# A helical minibinder against a plant ADF-H domain

The target was an ADF-H domain-containing protein from the flowering-plant group Pentapetalae, possibly one domain of a longer chain.

Target sequence: MANAVSGMAVHDECKLKFVELKAKRNYRFIIFKIEDQEVVVERLGNPDETYEEFTESLPANECRYAVYDFDFITDENCQKSKIFFIAWSPDTSKVRSKMVYASSKDRFKRELDGIQVELQATDPSEMSLDIIKGRAL

Starting binder, 71 residues: SSLSQEEIRDDMAVIRAMARMAIAQGASQDEVLTMMRNFRRFMESYGLQDHEEVMRFLRELRREVDEAYNQ

Folding the sequences together gives this model.
Amino acid sequence: MANAVSGMAVHDECKLKFVELKAKRNYRFIIFKIEDQEVVVERLGNPDETYEEFTESLPANECRYAVYDFDFITDENCQKSKIFFIAWSPDTSKVRSKMVYASSKDRFKRELDGIQVELQATDPSEMSLDIIKGRAL
Amino acid sequence: SSLSQEEIRDDMAVIRAMARMAIAQGASQDEVLTMMRNFRRFMESYGLQDHEEVMRFLRELRREVDEAYNQ
């Protein structure tokens, strides 16, 4: 049973799926949604989905949290990866929703051990591949 | 962009309810204060760092939270 410690519960599936992403690398991304005072898993991205398919999955007028397992190859031809936490807060979303996601963010992140980079985005241009790669290096 | 007065007061009512629920459910003081700090930053992003009603609200809510943990 999820325990609501900060006035926003975190469903057990959120941590479990994040651990699977870290340990097994079986998801490219996870999208989380706040429903009824609880953060839940909304969508699990398959490893073969593109970054563009991920960004298209984020609703244009609703807030979300997401994690993205970003794989890249360095100029030295070394395979590397970094796990991004993305706070998606589009300007067209409801003000109450933006406030609730902003206020709850650090509590939720504490359940997700191993986040390496955090991004805040209000539209897709703030999370372009150039920005993601720049933050990964 | 700016928040209407109605939006400001609604957000204050919501964060107060969230803080009180967190206390009732056994959250640590640090967790509640972190939530309030993030709310303050949210208000500041709309230019409300010197807004009298918001600042008074935050002082009053901080007092309420401190009293709940320091009795």

The site lay mostly along the target's helical stretch from Val95 to Arg110, with an N-terminal loop alongside. Val95, Met99, Val100 and Ala102 offered a nonpolar surface, bordered by Arg96 and Lys98. Beyond it came the polar Ser103, Ser104, Asp106, Arg107 and Arg110. The binder faced this site with its first two helices.

Every structure here, and every gain or loss, was computed rather than measured. Each trial made substitutions in the parent sequence, meaning the best binder up to that point, and was compared with it.

## Around the target's Val95 and Met99

Trial 1 changed Leu3 to Met, Asp11 to Glu, Val14 to Glu and Glu31 to Gln. Predicted affinity was far lower, and the variant could not be placed reliably on the target. In the parent, Leu3 had touched the target's Val95, while Asp11 and Val14 lay against its Met99. A new charge at position 14 may have suited that nonpolar surface poorly. Gln31 also lacked the charge behind the salt bridges to the target's Arg107 and Arg110.

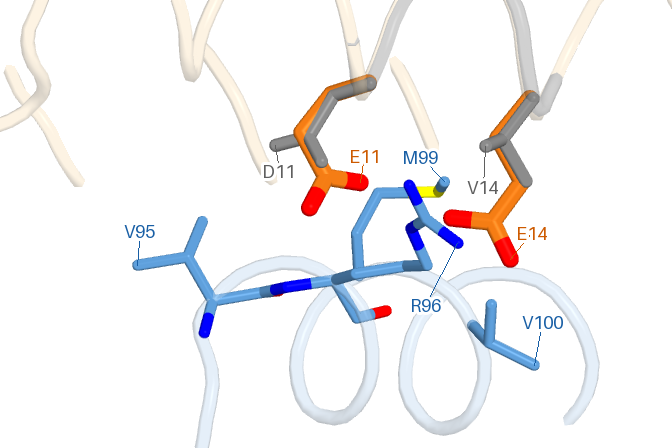
Val14 to Glu and Asp11 to Glu, overlaid on the parent's pose near target Val95, Arg96, Met99 and Val100, with old side chains gray, new ones orange and target residues blue. Only one of the repeated predictions is pictured each time, with dashes for its possible hydrogen bonds; only those that persist from model to model count as bonds in the text.

Trial 2 took Asp11 to Ser, Ile15 to Val, Glu31 to Leu and Phe42 to Tyr, and came out far behind in the prediction, with no dependable binding arrangement. The binder's Phe42 had nestled among the target's Val95, Lys98, Met99 and Ala102, where an added hydroxyl might be costly to bury. Val15 also offered the target's Met99 less surface, and Leu31 could form no salt bridges.

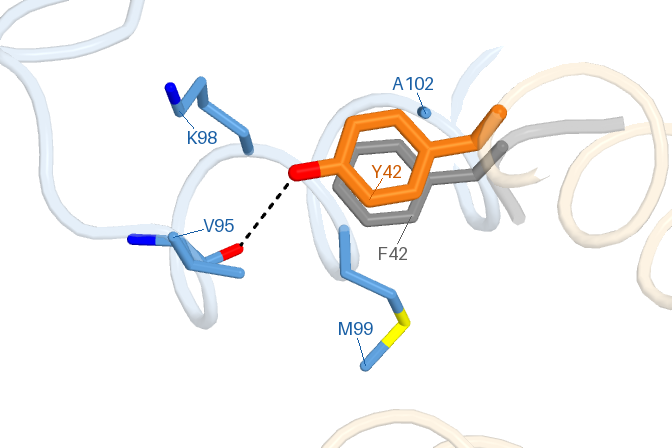
Phe42 to Tyr among target Val95, Lys98, Met99 and Ala102.

With Gln25 to Leu and Phe42 to Ile, trial 3 was expected to be a much weaker binder. Its position on the target was uncertain. Gln25 had contacted only the target's Ala4, so suspicion fell more on position 42. Isoleucine is nonpolar too, but its short, branched shape may not cover the surface that a flat ring does.

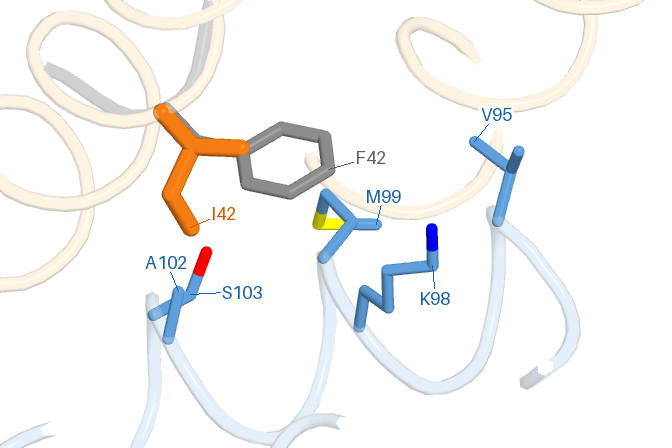
Phe42 to Ile, overlaid on the parent's pose near target Val95, Lys98, Met99 and Ala102.

Trial 4 paired Asp10 to Trp with Phe42 to Trp and was far inferior by the score, yielding no trustworthy complex. Trp10 could not reproduce the aspartate's salt bridge with the target's Arg96. Trp42 remained aromatic, but may have been too broad for the space phenylalanine had occupied.

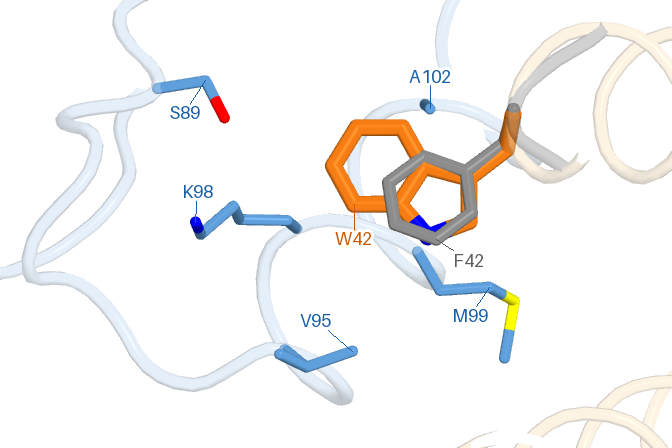
Phe42 to Trp, overlaid on the parent's pose near target Ser89, Val95, Lys98 and Met99.

In trial 5 the substitutions were Glu7 to Ser, Asp10 to Trp, Glu31 to Tyr and Phe42 to His. Predicted affinity fell steeply, and the docking was unreliable. The acids paired with the target's Arg96, Arg107 and Arg110 were gone, and the residue that had touched its Val95 from position 7 was shorter. Histidine also brought a polar ring to a largely nonpolar patch. Any of these could have contributed.

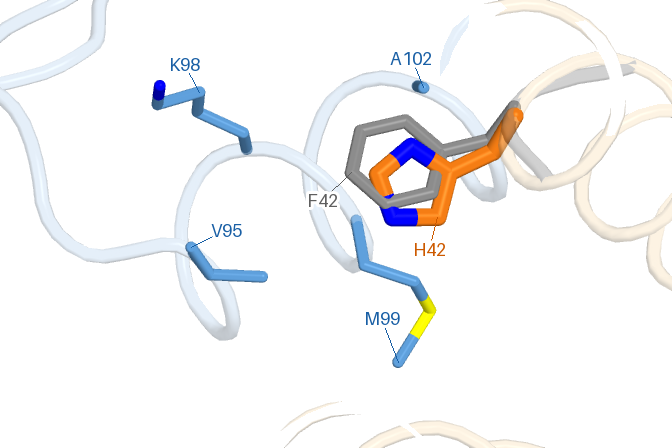
Phe42 to His, overlaid on the parent's pose near target Val95, Lys98, Met99 and Ala102.

## The target's helix and the neighboring loop

Trial 6 combined Met21 to Arg, Ala27 to Gly, Phe39 to Trp and Phe42 to Trp. It finished well behind in the prediction, without a convincing fit. Both binder phenylalanines had rested on the target's Met99, so enlarging them together plausibly crowded it. Met21 and Ala27 had met the target's loop at Gly7 and Val5, and those contacts may have suffered too.

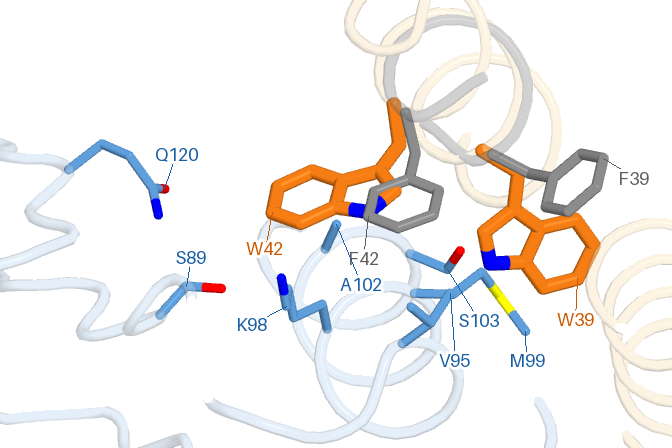
Phe42 to Trp and Phe39 to Trp, overlaid on the parent's pose around target Val95, Met99, Ala102 and Ser103.

Ala27 to Asn and Phe39 to Ile made up trial 7, which was expected to bind far more weakly and could not be positioned with confidence. Asn27 put a polar amide where a methyl group had met the target's Val5. Ile39 took a ring away from the target's Met99, and methionine often sits favorably against aromatic rings. The two effects could not be separated.

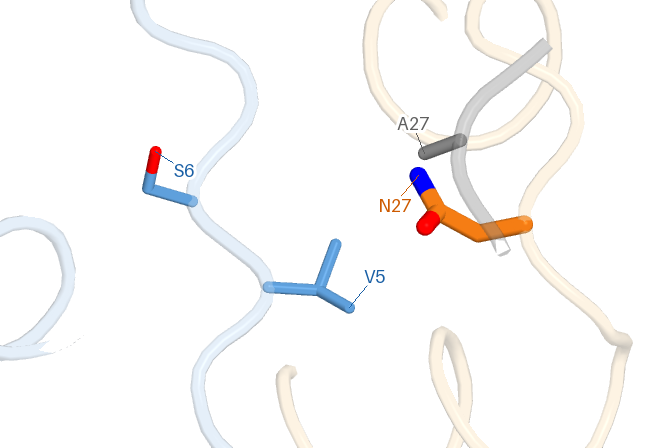
Ala27 to Asn beside target Val5 and Ser6.

Trial 8 changed Leu3 to Phe, Ile15 to Leu, Ala22 to Gln and Asn38 to Glu. By the score it was greatly inferior, and its binding mode was unresolved. Asn38 had touched the target's Ser103 and hydrogen-bonded to its Asp106, which a glutamate would probably repel. The other substitutions reshaped side chains that had faced the target's Val95, Met99 and Ser6.

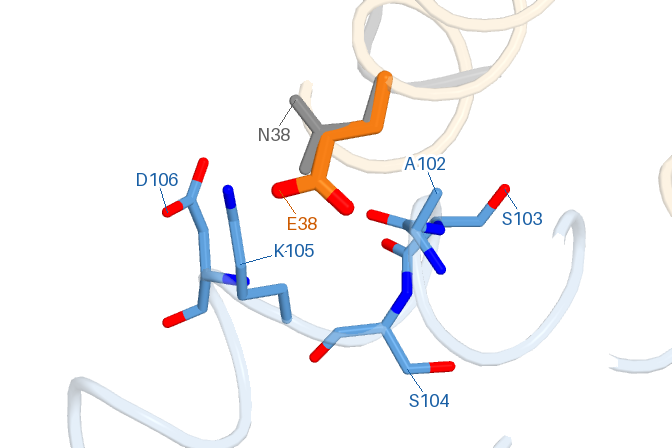
Asn38 to Glu, overlaid on the parent's pose near target Ala102, Ser103 and Asp106.

Trial 9 brought Val14 to Thr, Met21 to Ala, Asp50 to Gly and Glu60 to Asp, and predicted affinity was higher. Threonine, shaped much like valine, kept the contacts with the target's Arg96 and Met99. Ala21 gave up methionine's contact with the target's Gly7, while positions 50 and 60 had no lasting target contact before or after. The contacts did not explain the gain. All four substitutions were carried forward as the new parent sequence.

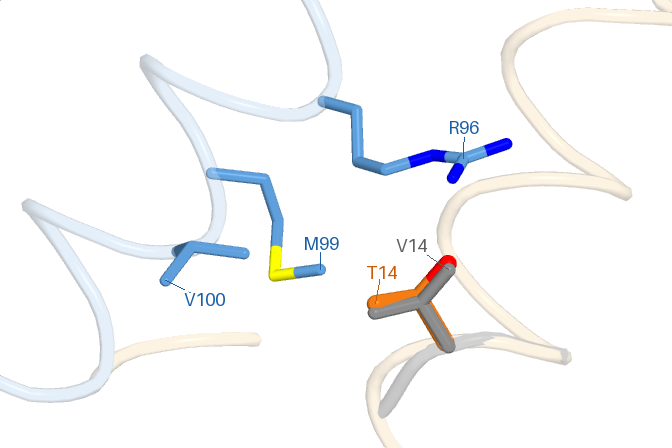
Val14 to Thr beside target Arg96, Met99 and Val100.

## The binder's first helix and its surroundings

Trial 10 introduced Asp11 to Tyr, Ala22 to Ser, Val32 to His and Phe39 to Tyr. The prediction put it far behind, with no reliable placement. Asp11 and Phe39 had both touched the target's Met99, where two tyrosines might have been hard to accommodate. Ser22 added a hydroxyl near the target's Ser6. Val32 had made no persistent target contact, so its replacement may have acted through the binder's own fold.

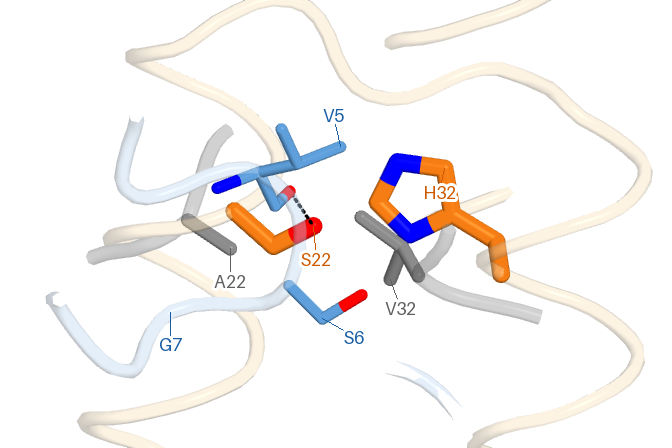
Ala22 to Ser and Val32 to His near target Val5, Ser6 and Gly7.

Trial 11, Ile15 to Gln with Ala22 to Asp, was expected to be a far weaker binder, and no credible complex emerged. Ile15 had lain against the target's Met99, and Ala22 against its Ser6. Both nonpolar side chains became polar. A charge tucked against the target's loop may have been costly, though this pair alone could not assign the loss.

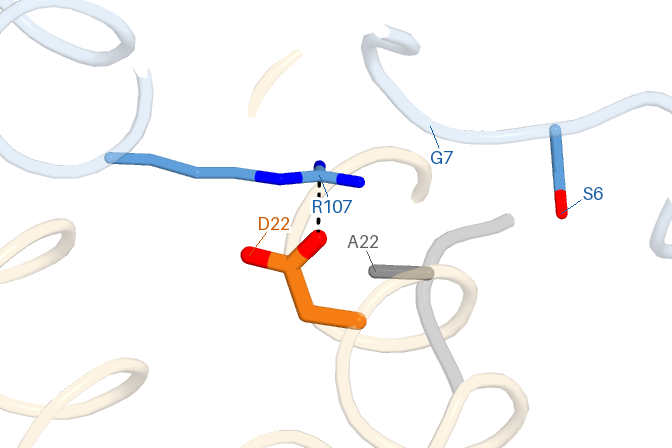
Ala22 to Asp near target Ser6, Gly7 and Arg107.

For trial 12, the changes were Asp11 to Tyr, Thr14 to Asn, Ala22 to Val and Phe39 to Ser. Predicted affinity was much lower, and the pose was in doubt. Three of the binder's contacts with the target's Met99 were altered at once, with Ser39 removing a whole ring. Val22 added bulk beside the target's Ser6, where glutamine, serine and aspartate had also appeared only in losing variants.

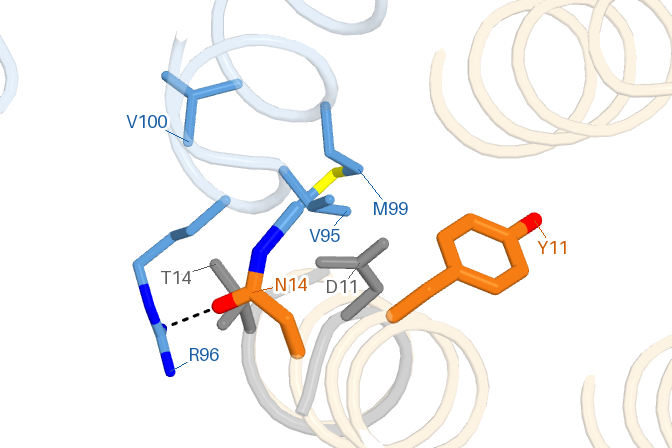
Thr14 to Asn and Asp11 to Tyr near target Val95, Arg96, Met99 and Val100.

Trial 13 joined Asp11 to Leu with Ile15 to Gln and came out ahead in the prediction. Aspartate had touched only the target's Met99, whereas Leu11 reached its Val95, Arg96 and Met99, plausibly a better match for that greasy surface. Gln15 traded the Met99 contact for a hydrogen bond to the target's Ser103.

Elsewhere, the binder's Met35 gained a backbone hydrogen bond with the target's Ser103, and Glu31 settled against its Arg107. The binder's Tyr46 gained contact with the target's Val95 as Glu7 lost its hold there. Gln15 had also been in trial 11, so that loss may have come from Asp22, the absence of Leu11, or both. Leu11 and Gln15 entered the parent sequence together, and neither could be credited alone.

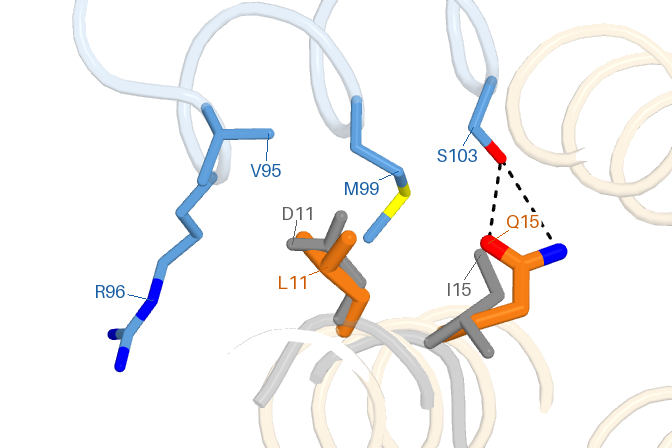
Asp11 to Leu and Ile15 to Gln with target Val95, Arg96, Met99 and Ser103.

## Around the target's Ser103 and the flanking charges

Trial 14 tried Glu7 to Arg and Met35 to Tyr, and proved far inferior by the score. Position 7 only grazed the target's Val95 with either side chain. Tyr35 touched the target's Ser103 and Ser104 but lost the backbone hydrogen bond to Ser103, and the binder's Tyr46 lost a hydrogen bond to the target's Lys98. The rigid ring may have nudged the second helix out of place.

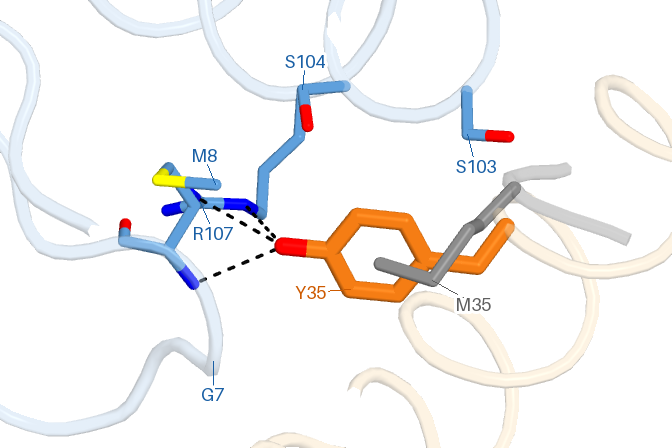
Met35 to Tyr near target Gly7, Met8, Ser103 and Ser104.

Trial 15 changed Met18 to His, Ala21 to Leu, Asp30 to Asn and Glu31 to Phe. A much weaker binder was expected, and the pose shifted. Met18 had covered the target's Met99 and Val100, but histidine only brushed its Val100 and Gln37, the latter also grazed by Leu21. Asn30 lost the salt bridge to the target's Arg110, and Phe31 left its Arg107 for its Ser6.

The binder's Glu7 regained contact with the target's Val95, but both hydrogen bonds to its Ser103 disappeared, as did the contact between binder Thr34 and target Asp106. Weakening a nonpolar anchor and a charge pair together probably let the binder slide.

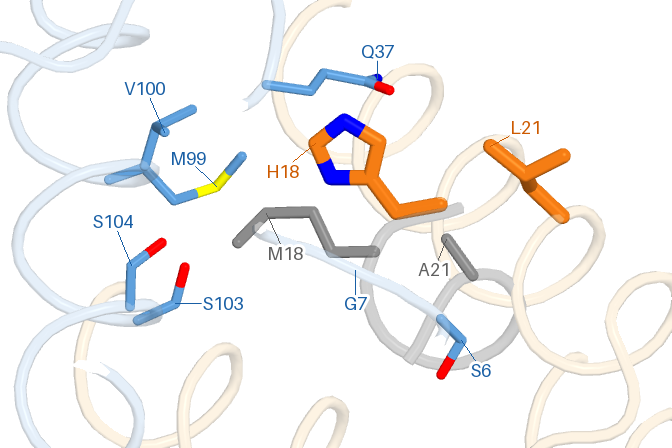
Met18 to His and Ala21 to Leu near target Gln37, Met99, Val100 and Ser103.

In trial 16, Asp10 to Ser, Ala27 to Asp, Asn38 to Arg and Phe42 to Lys gave a far lower predicted affinity and no settled pose. Ser10 could not form the salt bridge with the target's Arg96, and Lys42 put a positive charge into the nonpolar patch beside its Lys98. Arg38 might have paired with the target's Asp106, but was much longer than the asparagine that had bonded there. Ala27 no longer had a steady contact to lose.

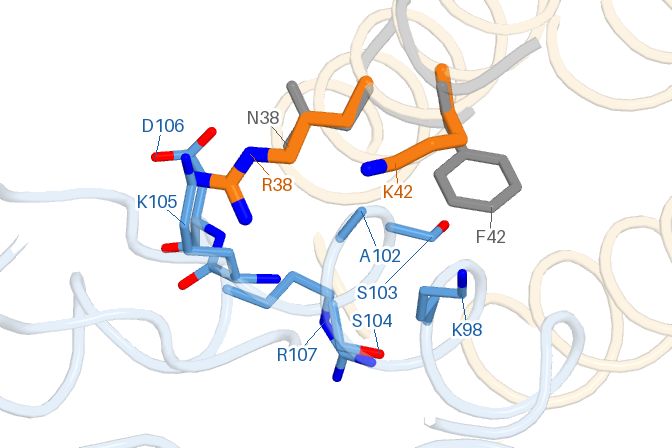
Phe42 to Lys and Asn38 to Arg, overlaid on the parent's pose near target Lys98, Ala102, Ser103 and Asp106.

Trial 17 made Leu3 to Phe, Asp10 to Gln, Met18 to Ile and Glu31 to Asp, and landed far behind in the prediction. Phe3 still touched the target's Val95, but Gln10 lost the salt bridge to its Arg96, and Ile18 kept its Val100 while losing its Met99. Asp31 stayed against the target's Arg107 and formed a salt bridge with its Arg110, as the binder's Asp30 lost that same partner.

Binder Thr14 gained a hydrogen bond to target Arg96, while binder Met35 and Tyr46 lost their packing against target Ser103 and Val95. The new bonds apparently did not repay those losses.

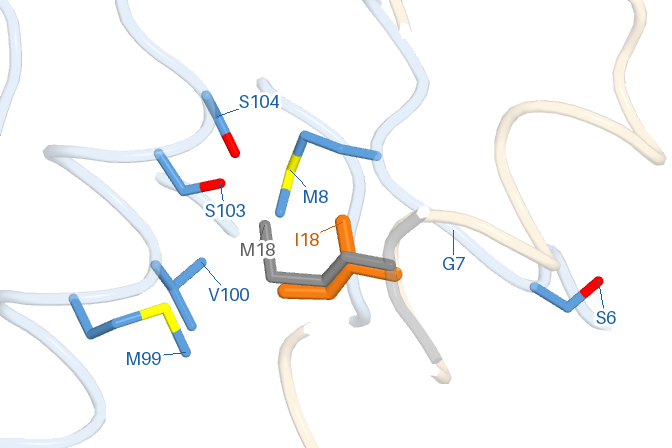
Met18 to Ile near target Met99, Val100, Ser103 and Ser104.

## What the target wants

The best design was that of trial 13, with a confidently modelled interface and a far higher predicted affinity than the start. It carried Leu11, Thr14, Gln15, Ala21, Gly50 and Asp60.

Final sequence: SSLSQEEIRDLMATQRAMARAAIAQGASQDEVLTMMRNFRRFMESYGLQGHEEVMRFLRDLRREVDEAYNQ

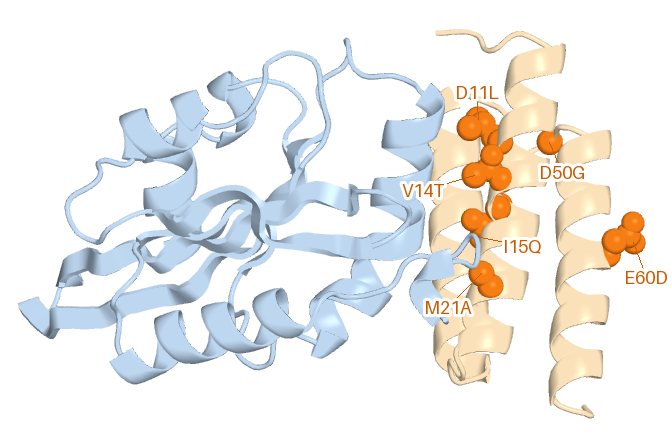
The whole final complex, with the target pale blue, the binder pale orange and side chains that differ from the start as orange spheres.

Because substitutions always came in groups, the preferences at single positions were inferences. The predictions favored close nonpolar cover for the target's Val95, Met99 and Val100, supplied by the binder's Leu11, Met18, Phe39 and Phe42, with help from Leu3, the compact Thr14 and Tyr46, which also hydrogen-bonded to the target's Lys98. Every variant that replaced either phenylalanine fared much worse, whether the replacement was larger, smaller or more polar.

Around that core, the predictions favored well-matched polar partners. The binder's Gln15 and the backbone of Met35 bonded to the target's Ser103, and the neutral Asn38 to its Asp106. The acidic Asp10 and Asp30 paired with the target's Arg96 and Arg110, while Glu31 lay against its Arg107. The computed results argued against removing those acids, putting a charge at binder position 38 or 42, placing a ring at 18 or 35, or enlarging Ala22 beside the target's loop.